A minibinder against human peptidyl-prolyl cis-trans isomerase A-like 4H

The starting design was an 80-residue minibinder that laid its first and third helices against human peptidyl-prolyl cis-trans isomerase A-like 4H. Nothing here was measured; every structure and every effect on binding is a prediction.

Target sequence: MVNSVVFFDITVDGKPLGRISIKLFADKIPKTAENFRALSTGEKGFRYKGSCFHRIIPGFMCQGGDFTRPNGTDDKSIYGEKFDDENLIRKHTGSGILSMVNAGPNTNGSQLFICTAKTEWLDGKHVAFGKVKERVNIVEAMEHFGYRNSKTSKKITIADCGQF

Starting binder sequence: DLEPYKQVVSIYLSTNVTPKDFKKMKNLLKKVNKDQGIESYELLIDMAEERRDNPNVSKEDKKEAVKHIKSLKKQLKKLQ

Structure prediction before any mutation:
């Protein structure tokens, strides 16, 4: 079983910031990894491309993957509106960890966050399913560059994404 | 220990935000200074509005989010 690698090409107000590569733990967390992979390729007809990291909290994480209007999709998974926490065994060990945003137990959809610090208090509450493999400094630049005061001052966009 | 600001945000990331959770968040916000408090309330309003508008959130939890928005906006106005 081969762990998938996804790329996100990040822009700030339309200007390229760089590409990050994300390793998915498909061997240990296959259902959650598959959801993210398919949303990154767009093969199900809805996708992360064009969506934003709409919430960035310095020293904590970058949150995105919400398919809100005007682009016409809800926070949903490839399995339907939501799906269960597959397992909670992976820890939030530091910068670059990729994890599912939720609204309580068993409410995973499309929203995700990328940690910019160790966030161990989220262990057991969020399904951590991947890690930025290359260019974690781009994620750290997003944190510094975009949403310094929780207000939208610069638009951080996934301009392109896919599977290697 | 985790800063009160991050504790408040984590409740919205990890829970259904029951009335008990909301009371805990409000108590934590009393521990922050004015400027951090303003930013924290603005963020929580944004997060609560996201929950209100999320079709994957139950009708009951959406109603709670509306109450949270009203309470948070009232508190934010007092700080400004």
């Amino acid at each position: 079983m081969v762990n998938s690698v996804v790329f996100f090409d990040i822009t700030v107000d339309g200007k390229p910031l760089g590409r990050i590569s994300i390793k998915l733990f498909a061997d240990k967390i296959p259902k959650t990894a598959e959801n993210f992979r398919a949303l990154s390729t767009g093969e199900k007809g809805f996708r992360y491309k064009g969506s934003c990291f709409h919430r960035i909290i310095p020293g904590f994480m970058c949150q995105g993957g919400d398919f809100t209007r005007p682009n016409g999709t809800d926070d949903k998974s490839i399995y339907g509106e939501k799906f269960d926490d597959e397992n909670l065994i992976r820890k939030h060990t530091g910068s670059g960890i990729l994890s599912m945003v939720n609204a309580g137990p068993n409410t995973n959809g499309s929203q995700l966050f990328i940690c910019t610090a160790k966030t161990e208090w989220l262990d057991g509450k969020h399904v951590a399913f991947g890690k930025v493999k290359e260019r974690v400094n781009i994620v750290e630049a997003m944190e510094h560059f975009g949403y310094r005061n929780s207000k939208t001052s610069k638009k951080i966009t996934i301009a392109d994404c896919g599977q290697f | 220990d985790l800063e009160p600001y991050k504790q408040v945000v984590s409740i919205y990331l990890s829970t259904n935000v029951t009335p008990k959770d909301f009371k805990k968040m409000k108590n934590l916000l009393k521990k922050v200074n004015k400027d951090q408090g303003i930013e924290s309330y603005e963020l929580l309003i944004d997060m609560a509005e996201e929950r209100r508008d999320n079709p994957n959130v139950s009708k009951e939890d959406k109603k709670e989010a509306v109450k949270h928005i009203k309470s948070l906006k009232k508190q934010l106005k007092k700080l400004q």

At the binder's N-terminus and along helix 1, Leu2, Lys6, Val9 and Leu13 covered a nonpolar patch formed by target Ile57, Phe60, Val101 and Trp121. On helix 3, binder Asp46 and Glu50 formed salt bridges with target Arg55, while binder Leu43 and Met47 rested against the same arginine. The following loop reached target Asp74 and Asp75.

The first mutant carried Gln7Lys in helix 1, and the modeled complex suggested looser binding than for the starting design. Neither side chain held a steady contact, but binder Val9 lost target Ile57 and binder Glu50 lost its hydrogen bond to target Gln111, so the cost may have been indirect. The starting design remained the parent, the design on which mutants were built until one improved on it.

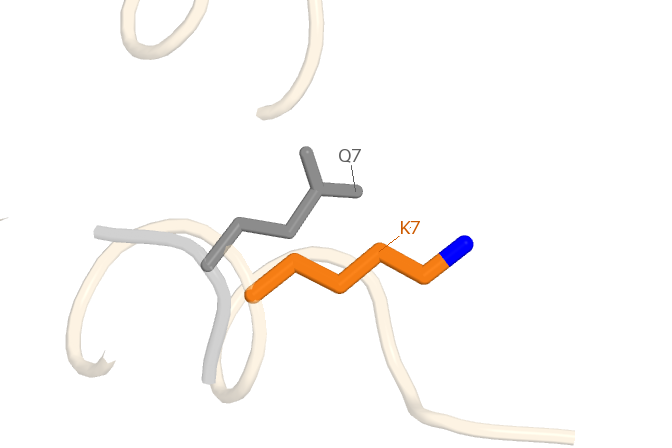
Gln7Lys, with the old side chain gray and the new one orange; target residues, blue in close-ups, are too distant to appear. Each close-up shows one of several predicted models, with close polar atoms joined by dashes; the text counts only contacts that most of the models share.

As a result of Leu2Asp in the N-terminal loop, predicted affinity decreased. Leucine had lain against target Trp121, whereas aspartate only grazed target Arg148. A short, charged side chain was probably a poor substitute beside the indole ring.

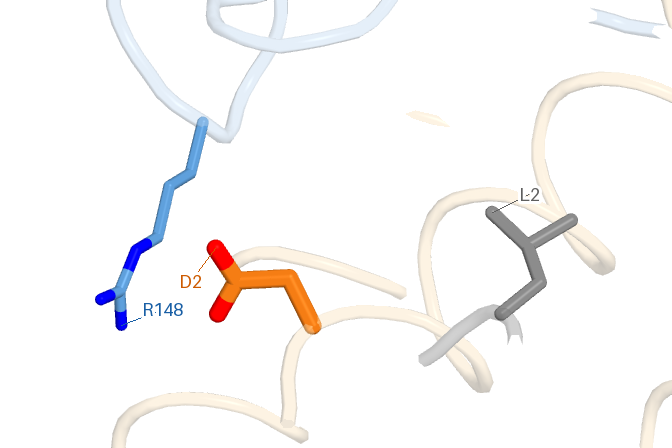
Leu2Asp near target Arg148, with the old binder laid onto the new pose.

With Lys6Tyr, Asp46Gln and Met47Gln in place, predicted binding was far weaker than for the parent. Binder Lys6 had hydrogen-bonded to the backbone of target Gly59, and the other two had engaged target Arg55. The mutant could not be placed reliably, so losing the Asp46 salt bridge was only one plausible cause.

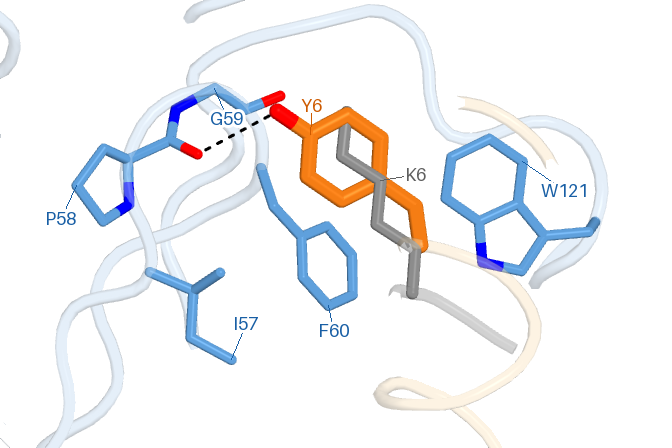
Lys6Tyr with target Ile57, Gly59, Phe60 and Trp121.

Per the model, binding moved downward after Tyr5Phe, Val9Ile and Glu39Asp. Binder position 5 lost its faint contact with target Ile57, while Ile9 kept valine's partners, target Ile57 and Phe60. On helix 3, Glu39 had rested on target Asn149, but the shorter aspartate only skimmed it and Arg148. No single mutation could be blamed.

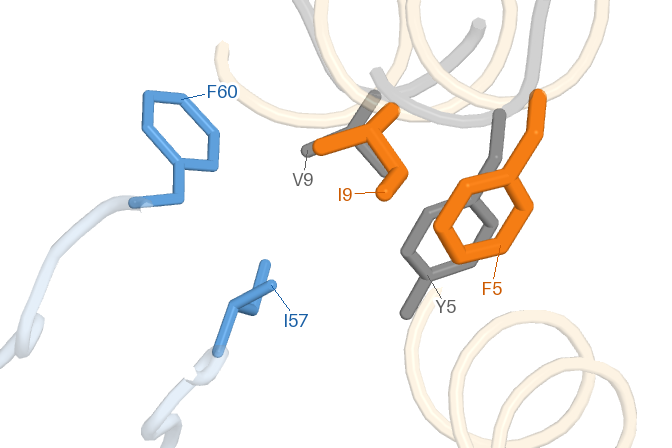
Val9Ile and Tyr5Phe with target Ile57 and Phe60.

Modeling suggested that Leu2Glu, Tyr5Glu and Asn54Asp together loosened binding greatly. No dependable pose emerged. Two of the new acids replaced residues near nonpolar target Trp121 and Ile57, and the third replaced a hydrogen-bond partner of target Asp75, so both buried charge and repulsion may have contributed.

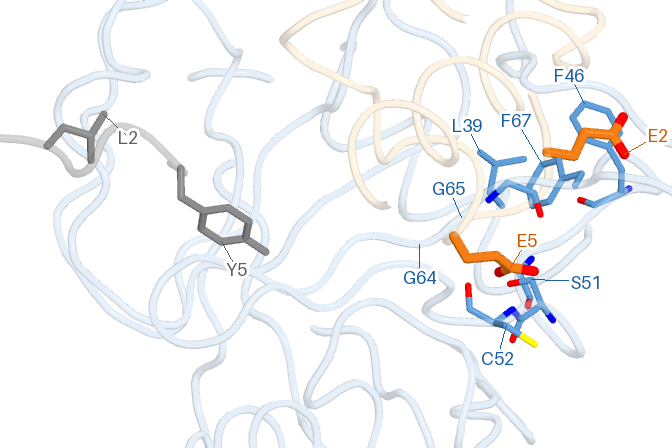
Tyr5Glu and Leu2Glu, with the mutant laid onto the earlier pose and target residues including Phe46, Tyr48 and Phe67.

As a result of Val32Met, in a binder loop, predicted affinity increased. Neither residue steadily touched the target, so direct contacts did not explain the gain. Elsewhere, binder Lys6, Leu13 and Glu39 picked up target Trp121, Leu122 and Arg148, respectively, while binder Val9 lost target Ile57. Methionine may have subtly changed how the helices sat. This mutant became the parent.

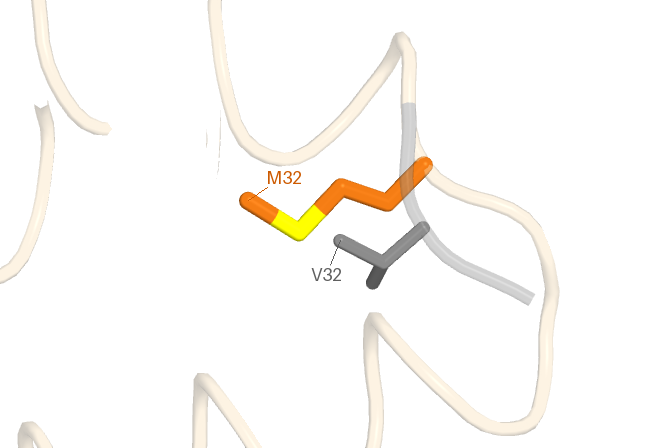
Val32Met, with no target residue near enough to draw.

With Tyr5Gln in place, expected binding was about the same as for the parent, which was kept. In that parent, tyrosine lay against target Ile57 and Arg148 and hydrogen-bonded to the latter's backbone. Glutamine made no lasting contact. Either those interactions were worth little, or new packing of binder Lys6 against target Phe60 compensated.

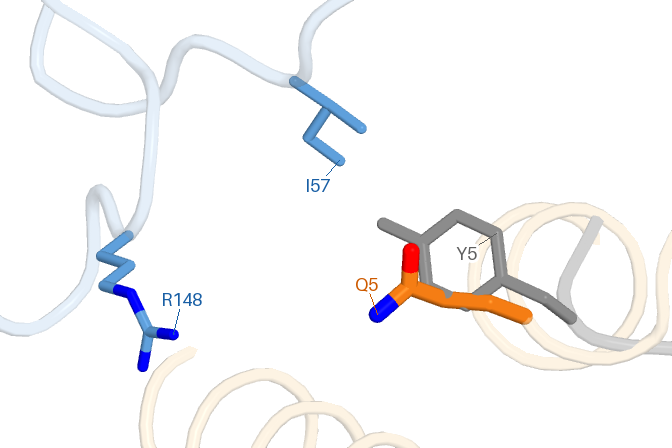
Tyr5Gln with target Ile57 and Arg148.

Per the model, binding fell sharply after Glu39Lys, Leu43Val and Asp46Pro, all in helix 3. Lysine lost target Arg148, valine retained only target Ile57, and proline traded the salt bridge to target Arg55 for contact with Tyr147 as the binder shifted. Proline may also have distorted the helix, though its effect was not isolated.

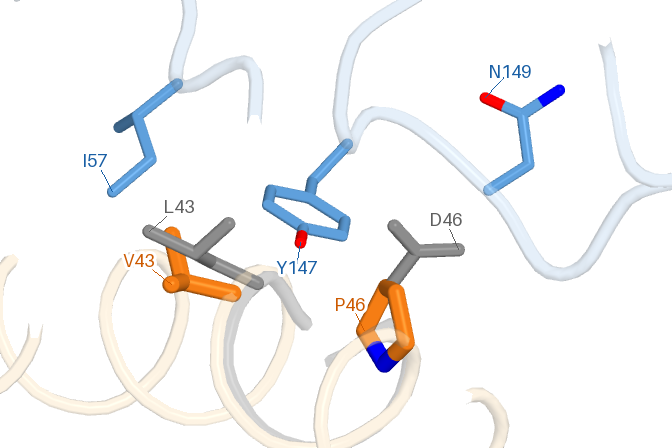
Leu43Val and Asp46Pro with target Ile57, Tyr147 and Asn149, the old binder laid onto the new pose.

The modeled complex suggested that Leu43Val alone made binding much looser. Leucine had fitted against target Ile57, Asn149 and Ser150, but valine scarcely reached the first two. Binder Leu13 also exchanged target Leu122 for Phe60 and Phe113. In this parent, the shorter side chain apparently left the site underfilled.

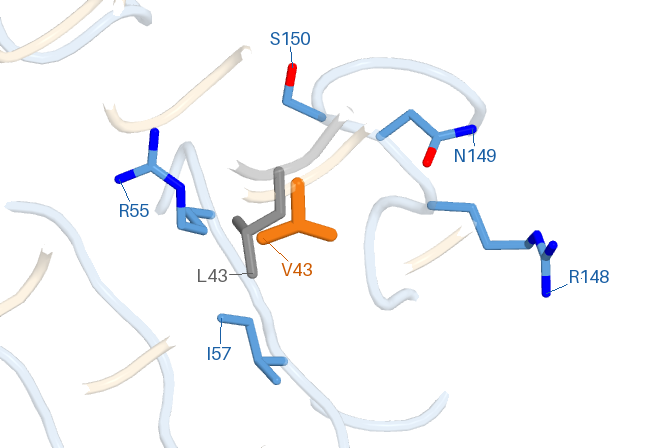
Leu43Val with target Arg55, Ile57, Asn149 and Ser150.

As a result of Glu39Asp alone, computed affinity decreased. Aspartate kept the contact with target Arg148, added a salt bridge to it and reached Asn149, so its own contacts did not explain the decline. Binder Leu43 did lose target Ser150, which may have mattered more.

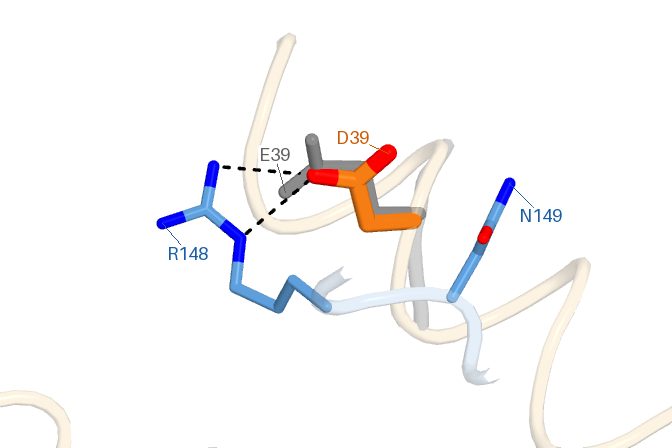
Glu39Asp with target Arg148 and Asn149.

With Leu2Asn, Leu13Asp and Val57Pro in place, predicted binding was far weaker than for the parent. The leucines had covered target Trp121, Leu122 and His126, while binder Val57, in a loop, had only brushed target Ala103. The mutant's placement was uncertain, but making both leucines polar plausibly removed much of the hydrophobic contact.

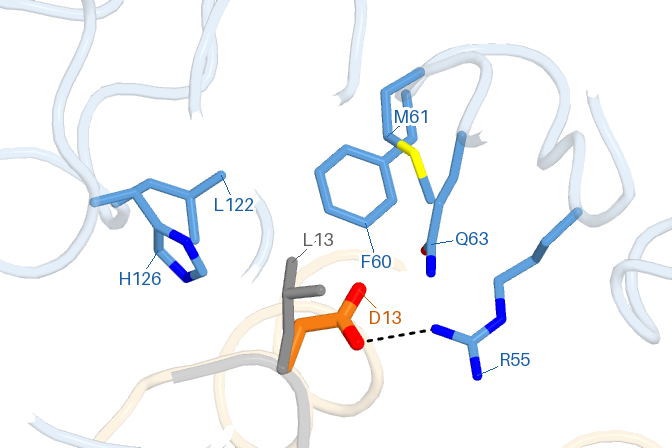
Leu13Asp with target Phe60, Met61, Leu122 and His126.

Per the model, binding moved upward after Val9Ile, Glu39Asp and Leu43Val together. Binder Ile9 reached target Ile57 as well as Phe60, Asp39 lay against target Arg148 and Asn149, and Val43 kept target Asn149 and Ser150 while giving up Ile57. The last two mutations had each hurt this same parent alone. Perhaps the larger Ile9 took over target Ile57 from position 43, letting the shorter helix 3 side chains settle, although Val9Ile was never tried alone. All three were carried forward with Met32 as the new parent.

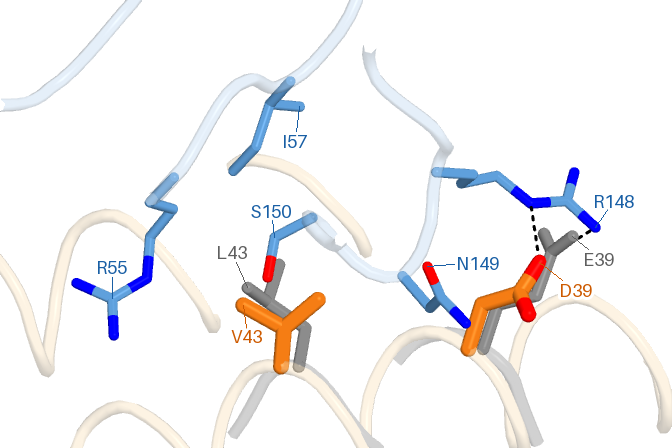
Leu43Val and Glu39Asp with target Ile57, Arg148, Asn149 and Ser150.

The modeled complex suggested that Lys6Met, Asn54His and Pro55His loosened binding greatly. Methionine lay against target Phe60 and Trp121 but could not make lysine's hydrogen bond to target Gly59. The loop histidines kept target Asp74 and Asp75 and added Thr73. Meanwhile, binder Leu13 lost target His126 and binder Glu50 lost target Gln111. The added contacts apparently did not repay these losses.

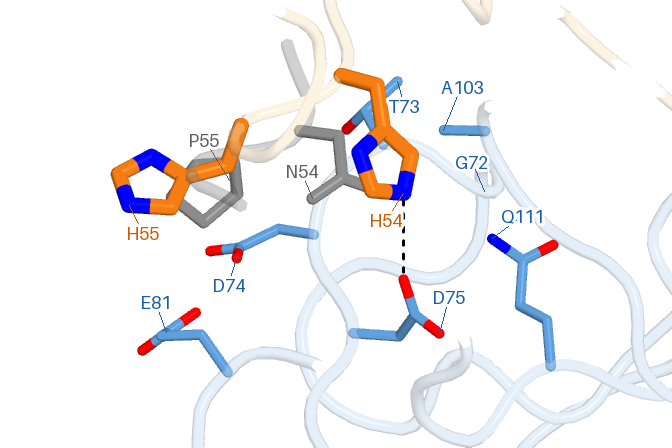
Asn54His and Pro55His with target Thr73, Asp74 and Asp75.

As a result of Glu3Arg in the N-terminal loop, predicted affinity dropped steeply. Neither residue had a stable target partner, and the contacts offered no explanation. One possibility is that positive charge was unfavorable near the start of helix 1, where acidic residues tend to stabilize a helix.

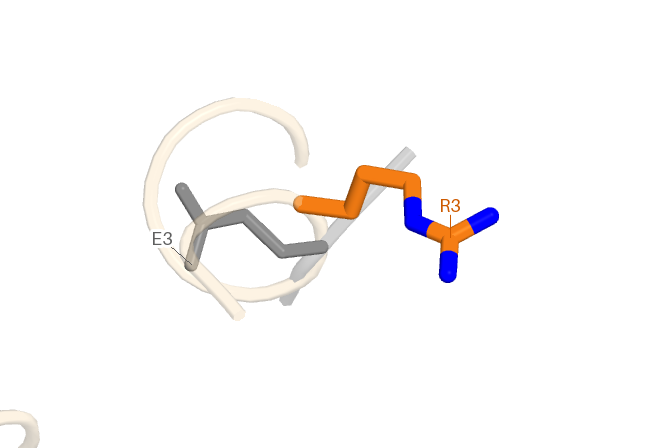
Glu3Arg, with no target residue near enough to draw.

With Leu2Met, Asn16Ile and Glu42Ser in place, modeled binding was weaker than for the parent. Methionine still covered target Trp121, and loop position 16 remained at the fringe near target Ala103. On helix 3, serine lost glutamate's hydrogen bond to target Asn149, a plausible cost, though binder Ser14 also lost packing against target His126.

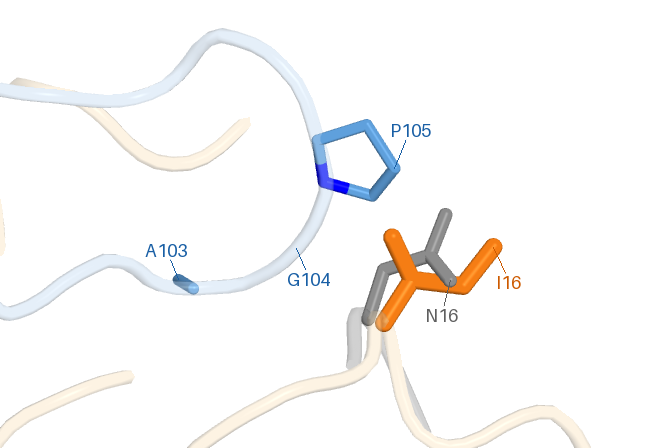
Asn16Ile with target Ala103, Gly104 and Pro105.

Per the model, binding moved downward after Val43Met. Methionine kept target Asn149 and Ser150 and added Ile57, so lost contact was not the explanation. With binder Ile9 already against that isoleucine, a long, flexible side chain may have crowded the site.

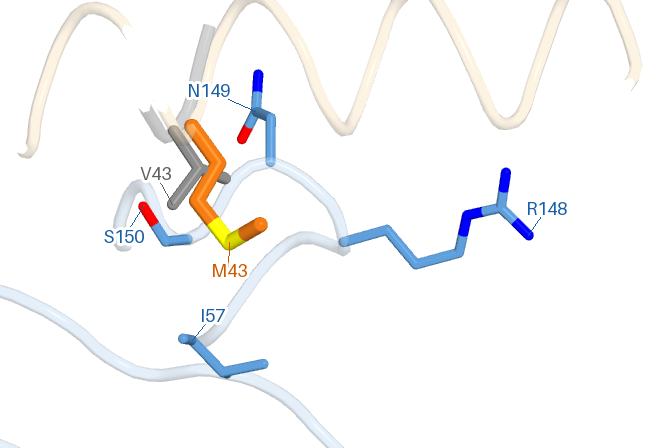
Val43Met with target Ile57, Arg148, Asn149 and Ser150.

Modeling suggested that Leu13Pro, Asp46Gly and Glu50Asp made binding far looser. The original residues had supplied packing against target Leu122 and His126 and the salt bridges to target Arg55. The mutant had no trustworthy pose. Proline and glycine both tend to destabilize helices, so the fold may have suffered along with the contacts.

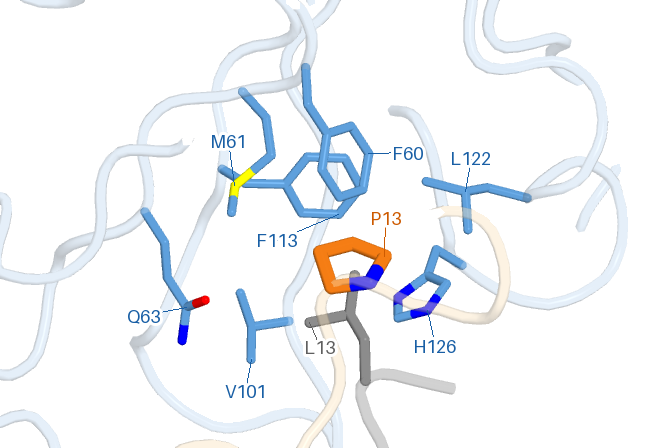
Leu13Pro with target Phe60, Phe113, Leu122 and His126.

The best design overall carried Val9Ile, Val32Met, Glu39Asp and Leu43Val. It was predicted to bind far better than the starting design, and its interface was modeled with confidence.

Final binder sequence: DLEPYKQVISIYLSTNVTPKDFKKMKNLLKKMNKDQGIDSYEVLIDMAEERRDNPNVSKEDKKEAVKHIKSLKKQLKKLQ

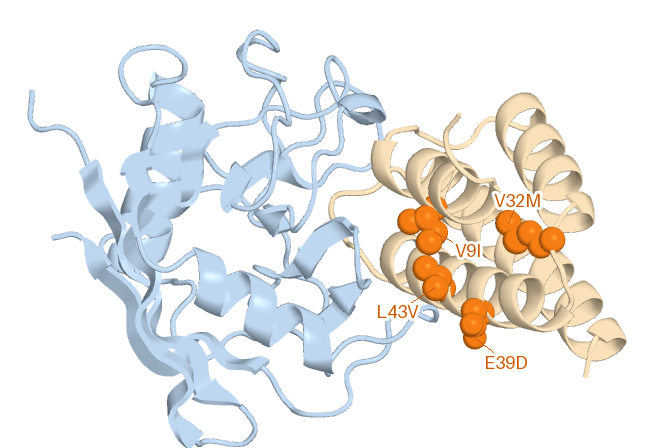
The final complex, with the target pale blue, the binder pale orange and side chains that differ from the start as orange spheres.

The predictions favored nonpolar side chains at binder positions 2, 9 and 13, facing target Trp121, Ile57, Phe60 and Leu122, together with acids at binder positions 46 and 50 facing target Arg55. The best design also kept hydrogen bonds from binder Lys6, Glu42 and Asn54 to target Gly59, Asn149 and Asp75, respectively. Most of these positions were changed only in groups, so their individual weights remain uncertain. Binder Ile9, Asp39 and Val43 were favored as a set, and position 5 tolerated glutamine.

Away from the interface, the predictions preferred Met32 and disfavored positive charge at binder positions 3 and 7. They also argued against acids on the nonpolar face, proline or glycine within the contacting helices, and judging a side chain by its added contacts without regard to its neighbors.